# Antibody Fv variants against a DUF86 domain-containing protein

The target is an archaeal DUF86 domain-containing protein: MKRKFRLFLKDILDNGEKIHLFIGSMGYDDFCRDEKTIYAVARCLEIIGESVAYIPEEFRKEHPTVPWSDLKSFRNQVIHKYWNLDLEILWDIIQNYIDPLKEEIGKILDEEE

Starting Fv, numbered sequentially along each chain: VH: EVKLVESGGGLVKPGGSLKLSCTASGITISKYEMSWVRQIPEKRLEWVASIGIGGSIYYPDSVKGRFTISRDNVRNILYLQMSSLRSEDTALYYCARLRISNYWGQGTLVTVSS VL: DIVMTQAAFSNPVTLGTSASISCRSTKSLLKSSGKNNLYWYLQKPGQSPQLLIYQASNRASGVPDRFSSSGSGTDFTLRISRVEAEDVGVYYCAQLLGFTSTFGGGTKLEIK

Backbone model:
Amino acid sequence: MKRKFRLFLKDILDNGEKIHLFIGSMGYDDFCRDEKTIYAVARCLEIIGESVAYIPEEFRKEHPTVPWSDLKSFRNQVIHKYWNLDLEILWDIIQNYIDPLKEEIGKILDEEE
Amino acid sequence: EVKLVESGGGLVKPGGSLKLSCTASGITISKYEMSWVRQIPEKRLEWVASIGIGGSIYYPDSVKGRFTISRDNVRNILYLQMSSLRSEDTALYYCARLRISNYWGQGTLVTVSS
Amino acid sequence: DIVMTQAAFSNPVTLGTSASISCRSTKSLLKSSGKNNLYWYLQKPGQSPQLLIYQASNRASGVPDRFSSSGSGTDFTLRISRVEAEDVGVYYCAQLLGFTSTFGGGTKLEIK
């Protein structure tokens, strides 16, 4: 049986993969100078945060290793600070949250098959 | 200038409770993952709690169920509520930002002794 | 849990020569991004720890270029060229994979 919210789990994973694709081998200084990549990554984080809202709370409780409330906060970081993005915070999110997010969501999606 | 100042350490008996505070200035702690790390003098560092930017909370098994990290975003204070304290919890407790924007306090000493 | 292993002491070094400090993890720290989630900290005598290296290869702000780090996966090495007296202290490796953190036991740098 397929769950309606599976597409939102796929959106989270896909946008995590896009972030890594867009960053490539970039270091922090290169990232700060690449406005196109900054906007693309910021949009990916916004989509990740928005997608969490469509994952039922009961399902989220079943998977406590995923930091659902932190993911949801990505949207607030992007929307609230759009003109004056704190690039250090953005880079921190990219470097520390995206790999474990992809791993945990990938496990969930594999279990649903 | 970023400053992290821990307080609330002291002597407590086994089984007792203690609440540590970390007052932050020059940094808005709600925008960062913040951590508590402890150290027995001349011994290893041990991570004991983290709270993420959206309030996600993590503990190692050694303290899970006994320690609670929290924060007051208005007052810019990080907390560690410790309960069911054991002698092995005796350590210098640091409030820290561990990652790229790296900051540590000076630590507050917790001694658990009969 | 990921275990981070370091020898408790480095081989003693003469001031102005090179030192190497090893770190091993029980699980690969290499991520699909191509970055290794390994961090190095220095704790000088009487001080709080301070970050030296992030993501296995990047120096933190203000860290001299005589500090470098190499390795990938499970094996990592911090190198210090031209060791100075101020480099004395304990060097910790750590993994900071998003949701949990683990420190190595620390390696004390000894000078002859």
């Amino acid at each position: 049986m397929k769950r309606k919210f599976r597409l939102f789990l796929k959106d989270i994973l896909d946008n995590g993969e896009k972030i890594h694709l867009f960053i490539g081998s970039m270091g922090y200084d290169d990232f700060c100078r690449d406005e196109k990549t900054i906007y693309a990554v910021a949009r990916c984080l916004e989509i990740i945060g928005e997608s969490v809202a469509y994952i039922p709370e009961e399902f989220r409780k079943e998977h406590p290793t995923v930091p659902w409330s932190d993911l949801k906060s990505f949207r607030n970081q992007v929307i609230h600070k759009y003109w004056n993005l704190d690039l250090e915070i953005l880079w921190d999110i990219i470097q520390n949250y995206i790999d474990p997010l992809k791993e945990e969501i990938g496990k969930i999606l594999d279990e649903e098959e | 200038e970023v400053k992290l100042v821990e307080s609330g350490g002291g002597l407590v008996k086994p089984g007792g409770s203690l609440k540590l505070s970390c007052t932050a200035s020059g940094i808005t702690i709600s925008k960062y993952e913040m951590s508590w790390v402890r150290q027995i003098p001349e011994k290893r560092l041990e991570w004991v709690a983290s709270i993420g930017i959206g309030g996600s909370i993590y503990y190692p098994d050694s303290v899970k169920g006994r320690f609670t990290i929290s924060r007051d975003n208005v007052r810019n204070i990080l907390y560690l509520q410790m309960s069911s304290l054991r002698s092995e919890d005796t350590a210098l407790y640091y409030c820290a930002r561990l990652r790229i924007s790296n900051y540590w306090g000076q630590g507050t000493l917790v001694t658990v002794s009969s | 849990d990921i275990v981070m292993t370091q020898a408790a002491f480095s081989n003693p070094v003469t001031l102005g020569t090179s030192a190497s400090i090893s770190c091993r993890s029980t699980k690969s720290l290499l991520k699909s991004s191509g970055k290794n989630n390994l961090y190095w900290y220095l704790q000088k005598p009487g001080q709080s720890p301070q970050l030296l290296i992030y993501q296995a290869s990047n120096r933190a702000s203000g860290v001299p270029d005589r500090f470098s780090s190499s390795g990938s996966g499970t094996d990592f090495t911090l190198r210090i060229s031209r060791v100075e007296a101020e480099d004395v202290g304990v060097y910790y490796c750590a993994q900071l994979l998003g949701f949990t953190s683990t420190f190595g036991g620390g390696t004390k740098l000894e000078i002859k």

All structures and binding effects described here come from computation, not from measurement.

1. The binder is changed by heavy G52Q, in CDR-H2, and predicted binding is impaired. The glycine only grazes target D70 and Y97, whereas glutamine packs against both and hydrogen-bonds to Y97. Nearby, however, heavy S56 loses its packing on target P67 and its backbone hydrogen bonds to target S69 and D70. The new side chain probably makes its contacts at the cost of unseating the loop. The starting design remains the running best.

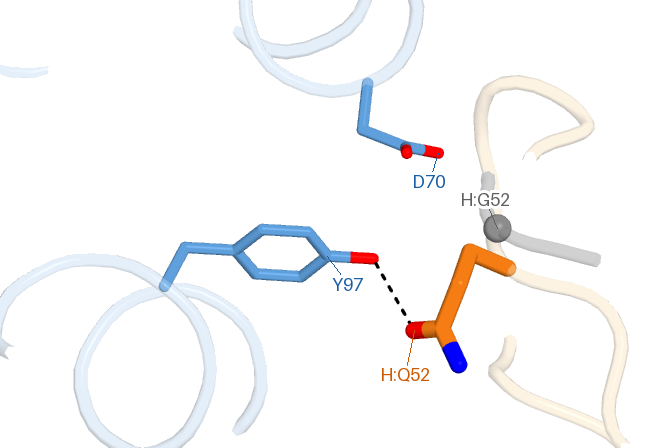
Heavy G52Q beside target D70 and Y97, with the old side chain in gray, the new one in orange and target residues in blue. In every panel, a dashed line is a polar contact in that particular model; the description keeps to bonds found in a majority of the models.

2. Heavy E33F, in CDR-H1, is predicted to be favorable for binding. The glutamate barely reaches target Y97, and the phenylalanine makes only glancing contact with target D92 and Y97. Heavy I53 gains a backbone hydrogen bond to target Y97, while light Y39 loses its hydrogen bond to target N96 and light Q55 its packing on target Q95. With so little new packing, the benefit may come from removing a negative charge near target D92. This variant becomes the running best.

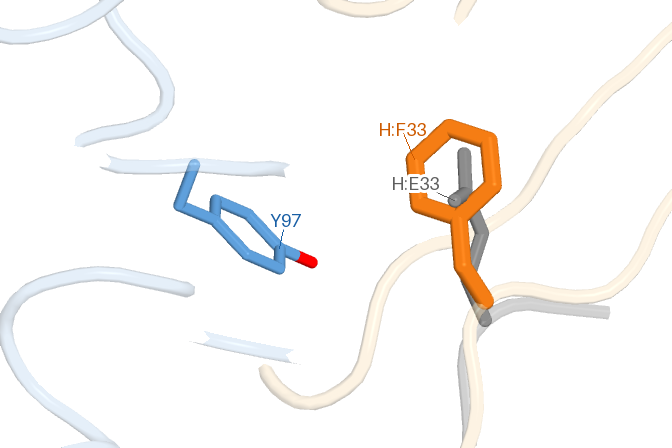
Heavy E33F beside target Y97.

3. Light F99L, in CDR-L3, is expected to leave the strength of the complex about unchanged. Leucine keeps the phenylalanine's packing on target P67 and Y97 but not on P100. Heavy F33 picks up a backbone hydrogen bond to target D92 and packing on N96, and heavy I53 loses a backbone hydrogen bond to target D70. A smaller hydrophobic side chain seems adequate here, but the mutation is not kept.

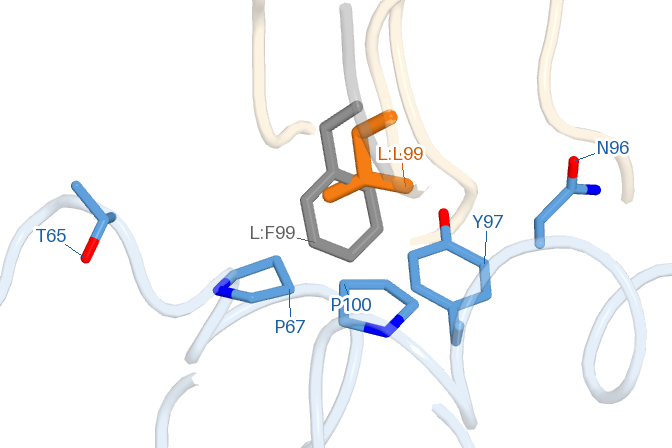
Light F99L with target P67, Y97 and P100.

4. With light K35N, in CDR-L1, the binder is predicted to hold the target much as the running best does. The lysine skims target M26 and Q95, and the asparagine only Q95. Elsewhere, heavy Y32 and Y58 gain hydrogen bonds to target D86 and D70, respectively. Against that, heavy I53 loses backbone hydrogen bonds to target D70 and Y97, and heavy R97 loses its salt bridge to target D92. These shifts may offset each other, and the lysine stays.

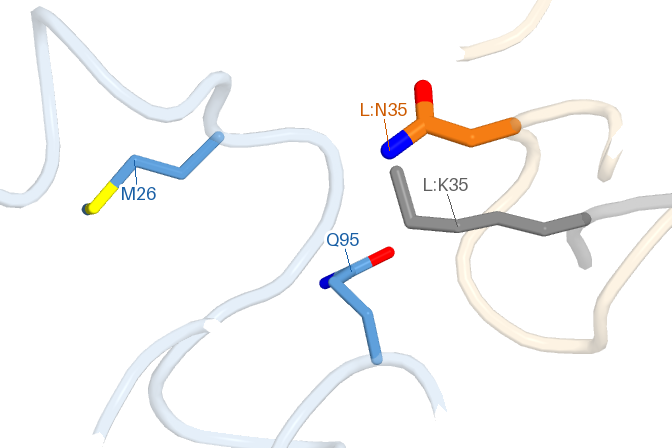
Light K35N with target M26 and Q95.

5. Heavy G52K greatly weakens predicted binding. The glycine lies just within reach of target D70 and Y97, but the lysine variant cannot be placed reliably on the target, so there are no new contacts to interpret. A long, charged side chain may simply not fit, even with an aspartate nearby. The mutation is dropped.

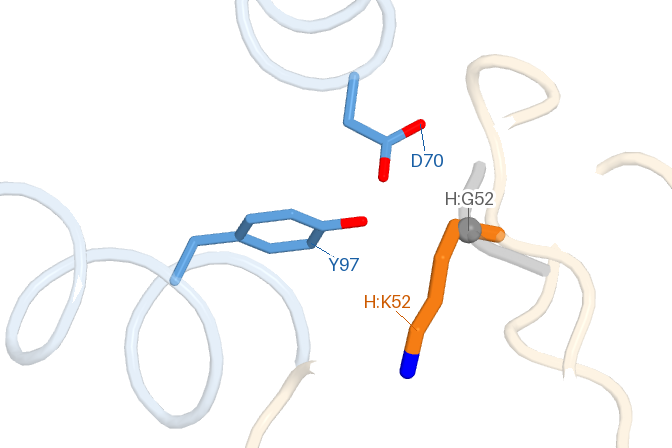
The site of heavy G52K, with target D70 and Y97.

6. The binder is changed by heavy Y32L, in CDR-H1, and what follows is weaker computed binding. The tyrosine rests against target I89, while leucine only brushes target I89 and D92. Leucine is hydrophobic enough to suit an isoleucine partner, so the likely shortfall is in reach or shape. The running best keeps its tyrosine.

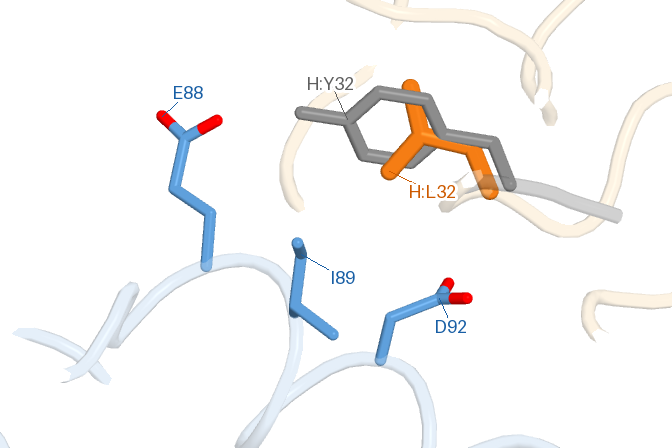
Heavy Y32L with target E88, I89 and D92.

7. Heavy G54N, in CDR-H2, is modelled as unfavorable. The glycine backbone hydrogen-bonds to target S69 and D70. Asparagine keeps those bonds, adds others to S69 and packs against target S69, D70 and S73, but heavy S56 loses its hydrogen bond to target S69. The new side chain may compete with that serine, or strain a turn that glycine adopts easily. It is not carried forward.

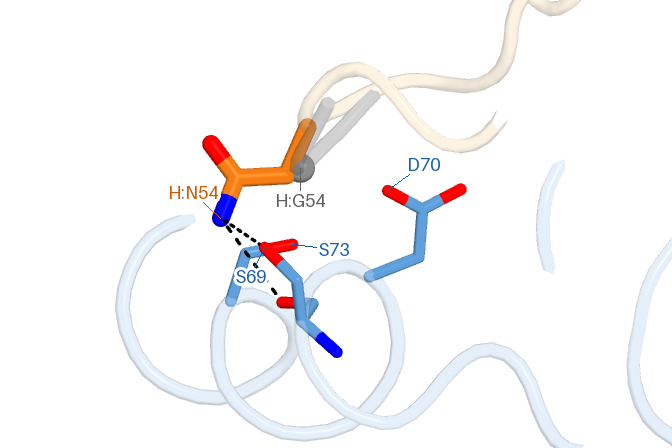
Heavy G54N with target S69, D70 and S73.

8. Heavy G55L is expected to leave the complex about as stable as before. Glycine and leucine make the same backbone hydrogen bond to target D70, and the added side chain finds no partner. It presumably points away from the target, which would explain why bulk is tolerated at this point in the loop. The running best is unchanged.

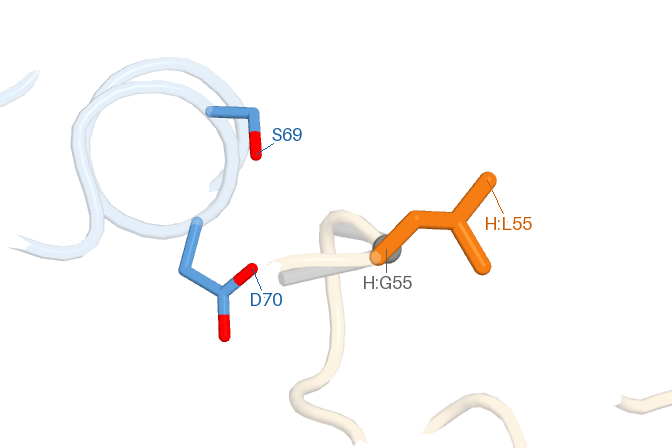
Heavy G55L with target S69 and D70.

9. With heavy G52A, the binder is predicted to bind more loosely. Alanine turns the glycine's faint contact with target Y97 into packing. In exchange, heavy I53 no longer packs against target D70, and heavy S56 loses its packing on target P67 and its backbone hydrogen bond to D70. Even a methyl group appears enough to shift the loop, and the glycine is retained.

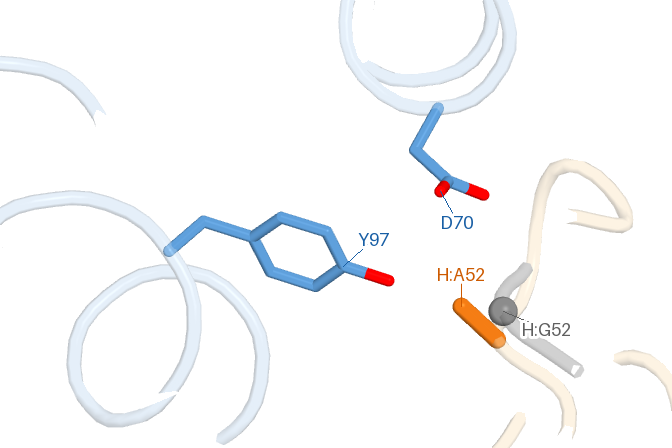
Heavy G52A with target D70 and Y97.

10. Heavy S56R, in CDR-H2, leaves predicted binding about the same. The serine side chain hydrogen-bonds to target S69 and D70. The longer arginine reaches the backbone of target P64 and V66 instead, while keeping the packing on P67 and the backbone bond to D70. Heavy I53 loses its backbone bond to target D70, and light K31 its salt bridge to target E103. This looks like an even trade of polar contacts, and the serine stays.

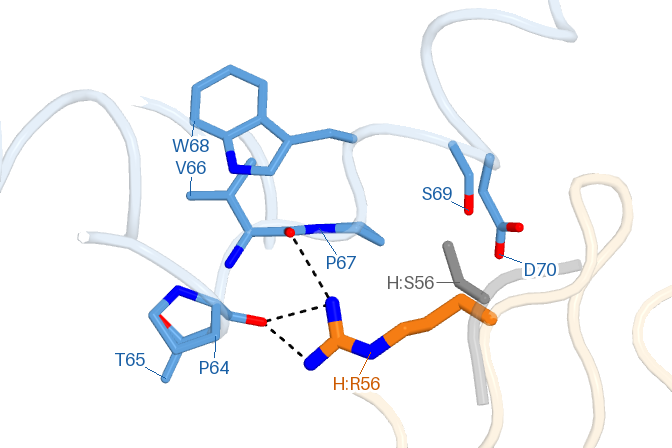
Heavy S56R with the target stretch from P64 to D70.

11. The binder is changed by heavy G52Y, and modelled binding suffers. Where glycine hardly meets the target, tyrosine packs against target D70, F74 and Y97 and hydrogen-bonds to D92. Heavy R99 also gains a salt bridge to target D92. Yet heavy I53 gives up its contacts with target D70 and I93 and picks up S73. As with glutamine and alanine, a side chain here seems to displace neighbors whose contacts matter more. The variant is set aside.

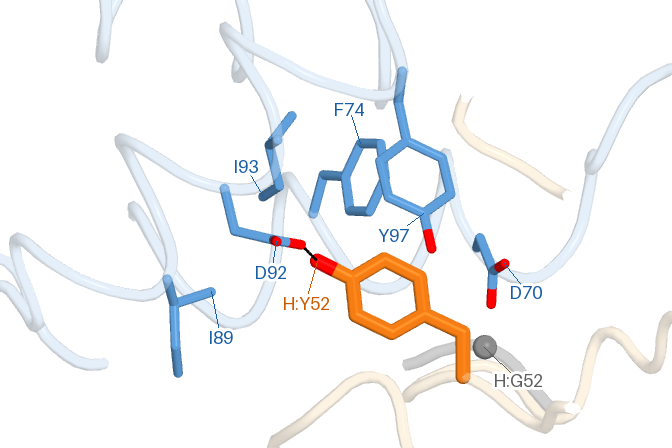
Heavy G52Y with target D70, F74, D92, I93 and Y97.

12. Heavy R99G, in CDR-H3, is computed to be favorable. The arginine packs against target N96 and hydrogen-bonds to it, whereas glycine scarcely touches that residue. Nothing is gained elsewhere, so the contacts do not explain the result. Possibly the long, charged side chain costs more to confine than it returns, or glycine lets the loop relax. The running best now carries heavy E33F + heavy R99G.

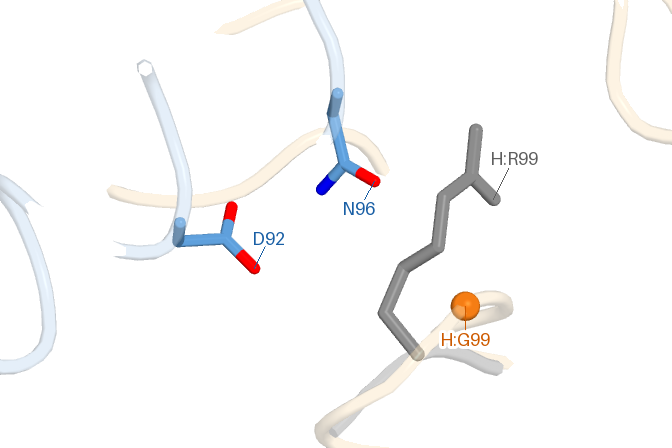
Heavy R99G with target D92 and N96.

13. Heavy G54H is expected to weaken the complex. Histidine preserves the glycine's backbone hydrogen bonds and adds packing on target S69, D70 and S73. Heavy S56 loses its hydrogen bond to target S69, as it does with asparagine at this position, and heavy Y32 comes away from target I89. The pattern suggests that a side chain here crowds an existing polar network. The glycine is kept.

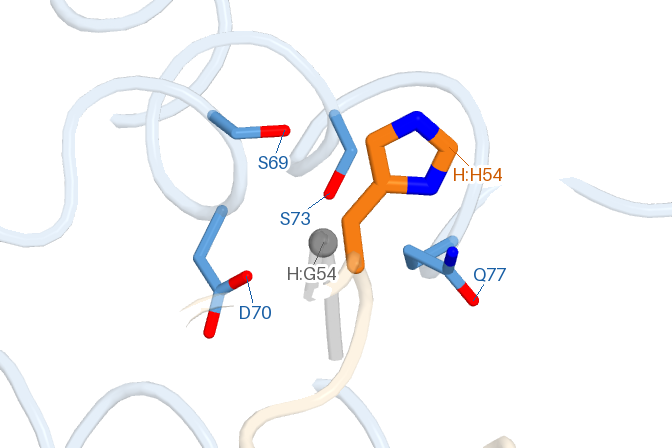
Heavy G54H with target S69, D70, S73 and Q77.

14. With heavy F33Q, the binder is predicted to bind about as tightly as the running best. The phenylalanine by now packs against target Y97, which glutamine only grazes. Heavy G54 and S56 lose hydrogen bonds to target S69, while heavy S56 gains bonds to the backbone of target P67 and D70. That a neutral near-twin of glutamate matches the ring supports the idea that losing the charge is what counts. Phenylalanine stays in the running best.

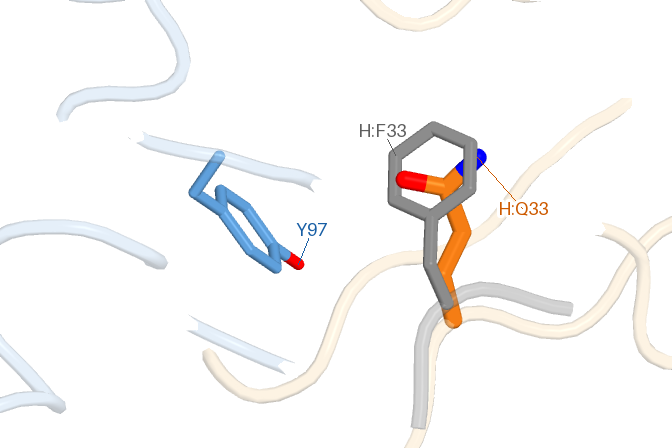
Heavy F33Q beside target Y97.

15. Light K31Y, in CDR-L1, strengthens predicted binding. The lysine packs against target D99 and forms a salt bridge with target E103. Tyrosine gives up the bridge and lies across target D99, P100 and E103. Heavy S56 also gains contacts with target D70, and heavy Y58 with target P67. An exposed salt bridge is often worth little in water, so a ring covering this helix surface plausibly offers more. The mutation joins the running best.

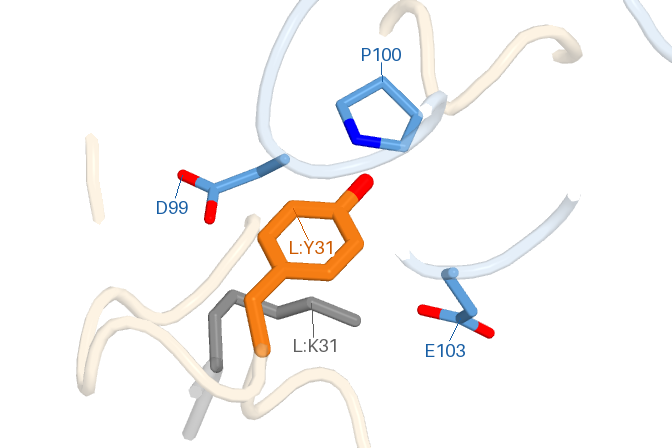
Light K31Y with target D99, P100 and E103.

16. The binder is changed by light S33N, also in CDR-L1, and predicted binding is severely impaired. Serine sits against target H20 and hydrogen-bonds to target D99. Asparagine keeps the bond but loses the H20 contact, and light F99 stops packing against target E104. The site may have room only for a small residue, although these modest changes do not fully account for so large a loss. The serine is retained.

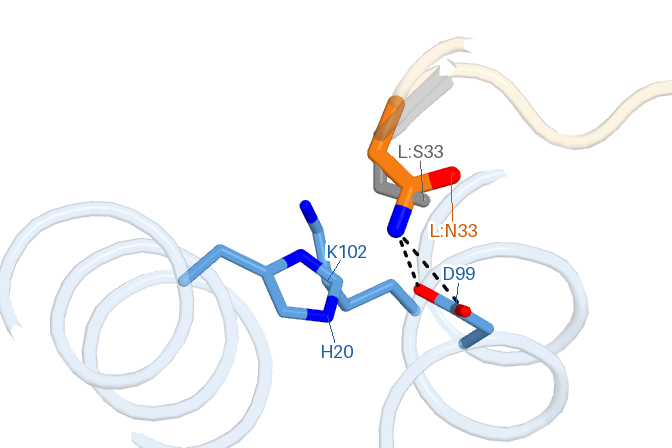
Light S33N with target H20, D99 and K102.

17. Heavy G54K is predicted to be strongly unfavorable. Lysine packs against target S69, D70 and S73, but of the glycine's backbone hydrogen bonds it keeps only that to D70. Heavy I53 loses its packing on target F74 and Y97 and its backbone bond to Y97. A new salt bridge from heavy K31 to target D86 does not compensate. Added bulk here again appears to disturb the seating of CDR-H2, and the mutation is dropped.

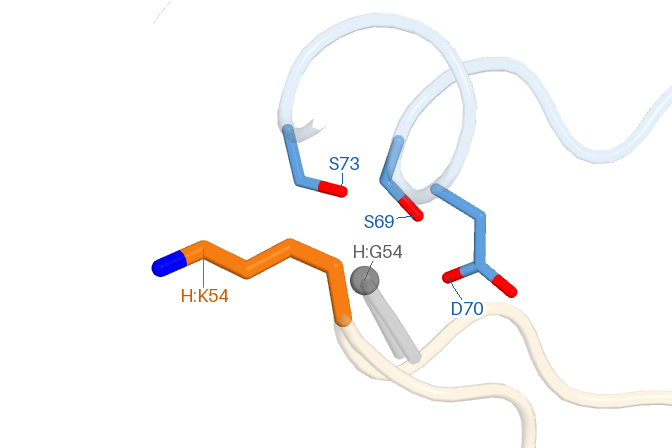
Heavy G54K with target S69, D70 and S73.

The overall best design carries heavy E33F + heavy R99G + light K31Y. Its interface is modelled with confidence, and it is predicted to bind far better than the starting Fv.

Final sequence: VH: EVKLVESGGGLVKPGGSLKLSCTASGITISKYFMSWVRQIPEKRLEWVASIGIGGSIYYPDSVKGRFTISRDNVRNILYLQMSSLRSEDTALYYCARLGISNYWGQGTLVTVSS VL: DIVMTQAAFSNPVTLGTSASISCRSTKSLLYSSGKNNLYWYLQKPGQSPQLLIYQASNRASGVPDRFSSSGSGTDFTLRISRVEAEDVGVYYCAQLLGFTSTFGGGTKLEIK

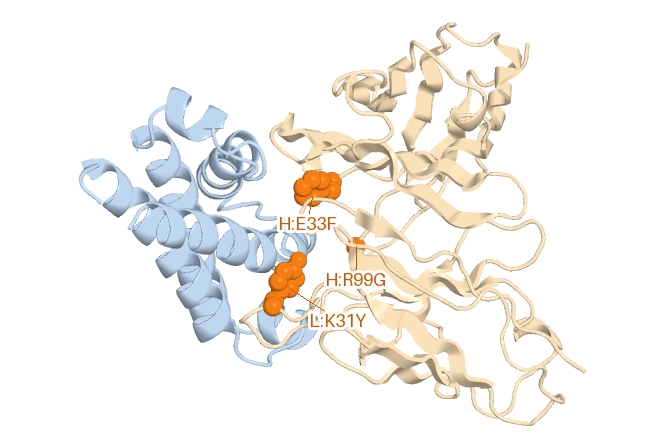
The whole final complex, with the target in pale blue, the binder in pale orange and the side chains that differ from the start as orange spheres.

Against this target, the predictions favor a CDR-H2 that lies close along target S69 and D70. The backbone of heavy I53 through S56 supplies hydrogen bonds, and the hydrophobic side chain of heavy I53 meets target F74, I93 and Y97. Glycine is preferred at heavy 52 and 54, where every replacement tried lowers predicted binding. Heavy 55 tolerates leucine and heavy 56 arginine, without gain.

Around target E88, I89 and D92, the predictions favor tyrosine over leucine at heavy 32 and an uncharged residue at heavy 33, while heavy R97 forms salt bridges to the acidic pair. Glycine does better than arginine at heavy 99. On the light chain, they favor an aromatic ring at light 31 over target D99, P100 and E103, a small serine at light 33 by target H20 and D99, and a hydrophobic residue at light 99 against target P67 and Y97.

The changes to avoid are side chains at heavy 52 or 54, glutamate at heavy 33 and a larger residue such as asparagine at light 33. Extra contacts at the mutated position are a poor guide to predicted binding when its neighbors lose theirs.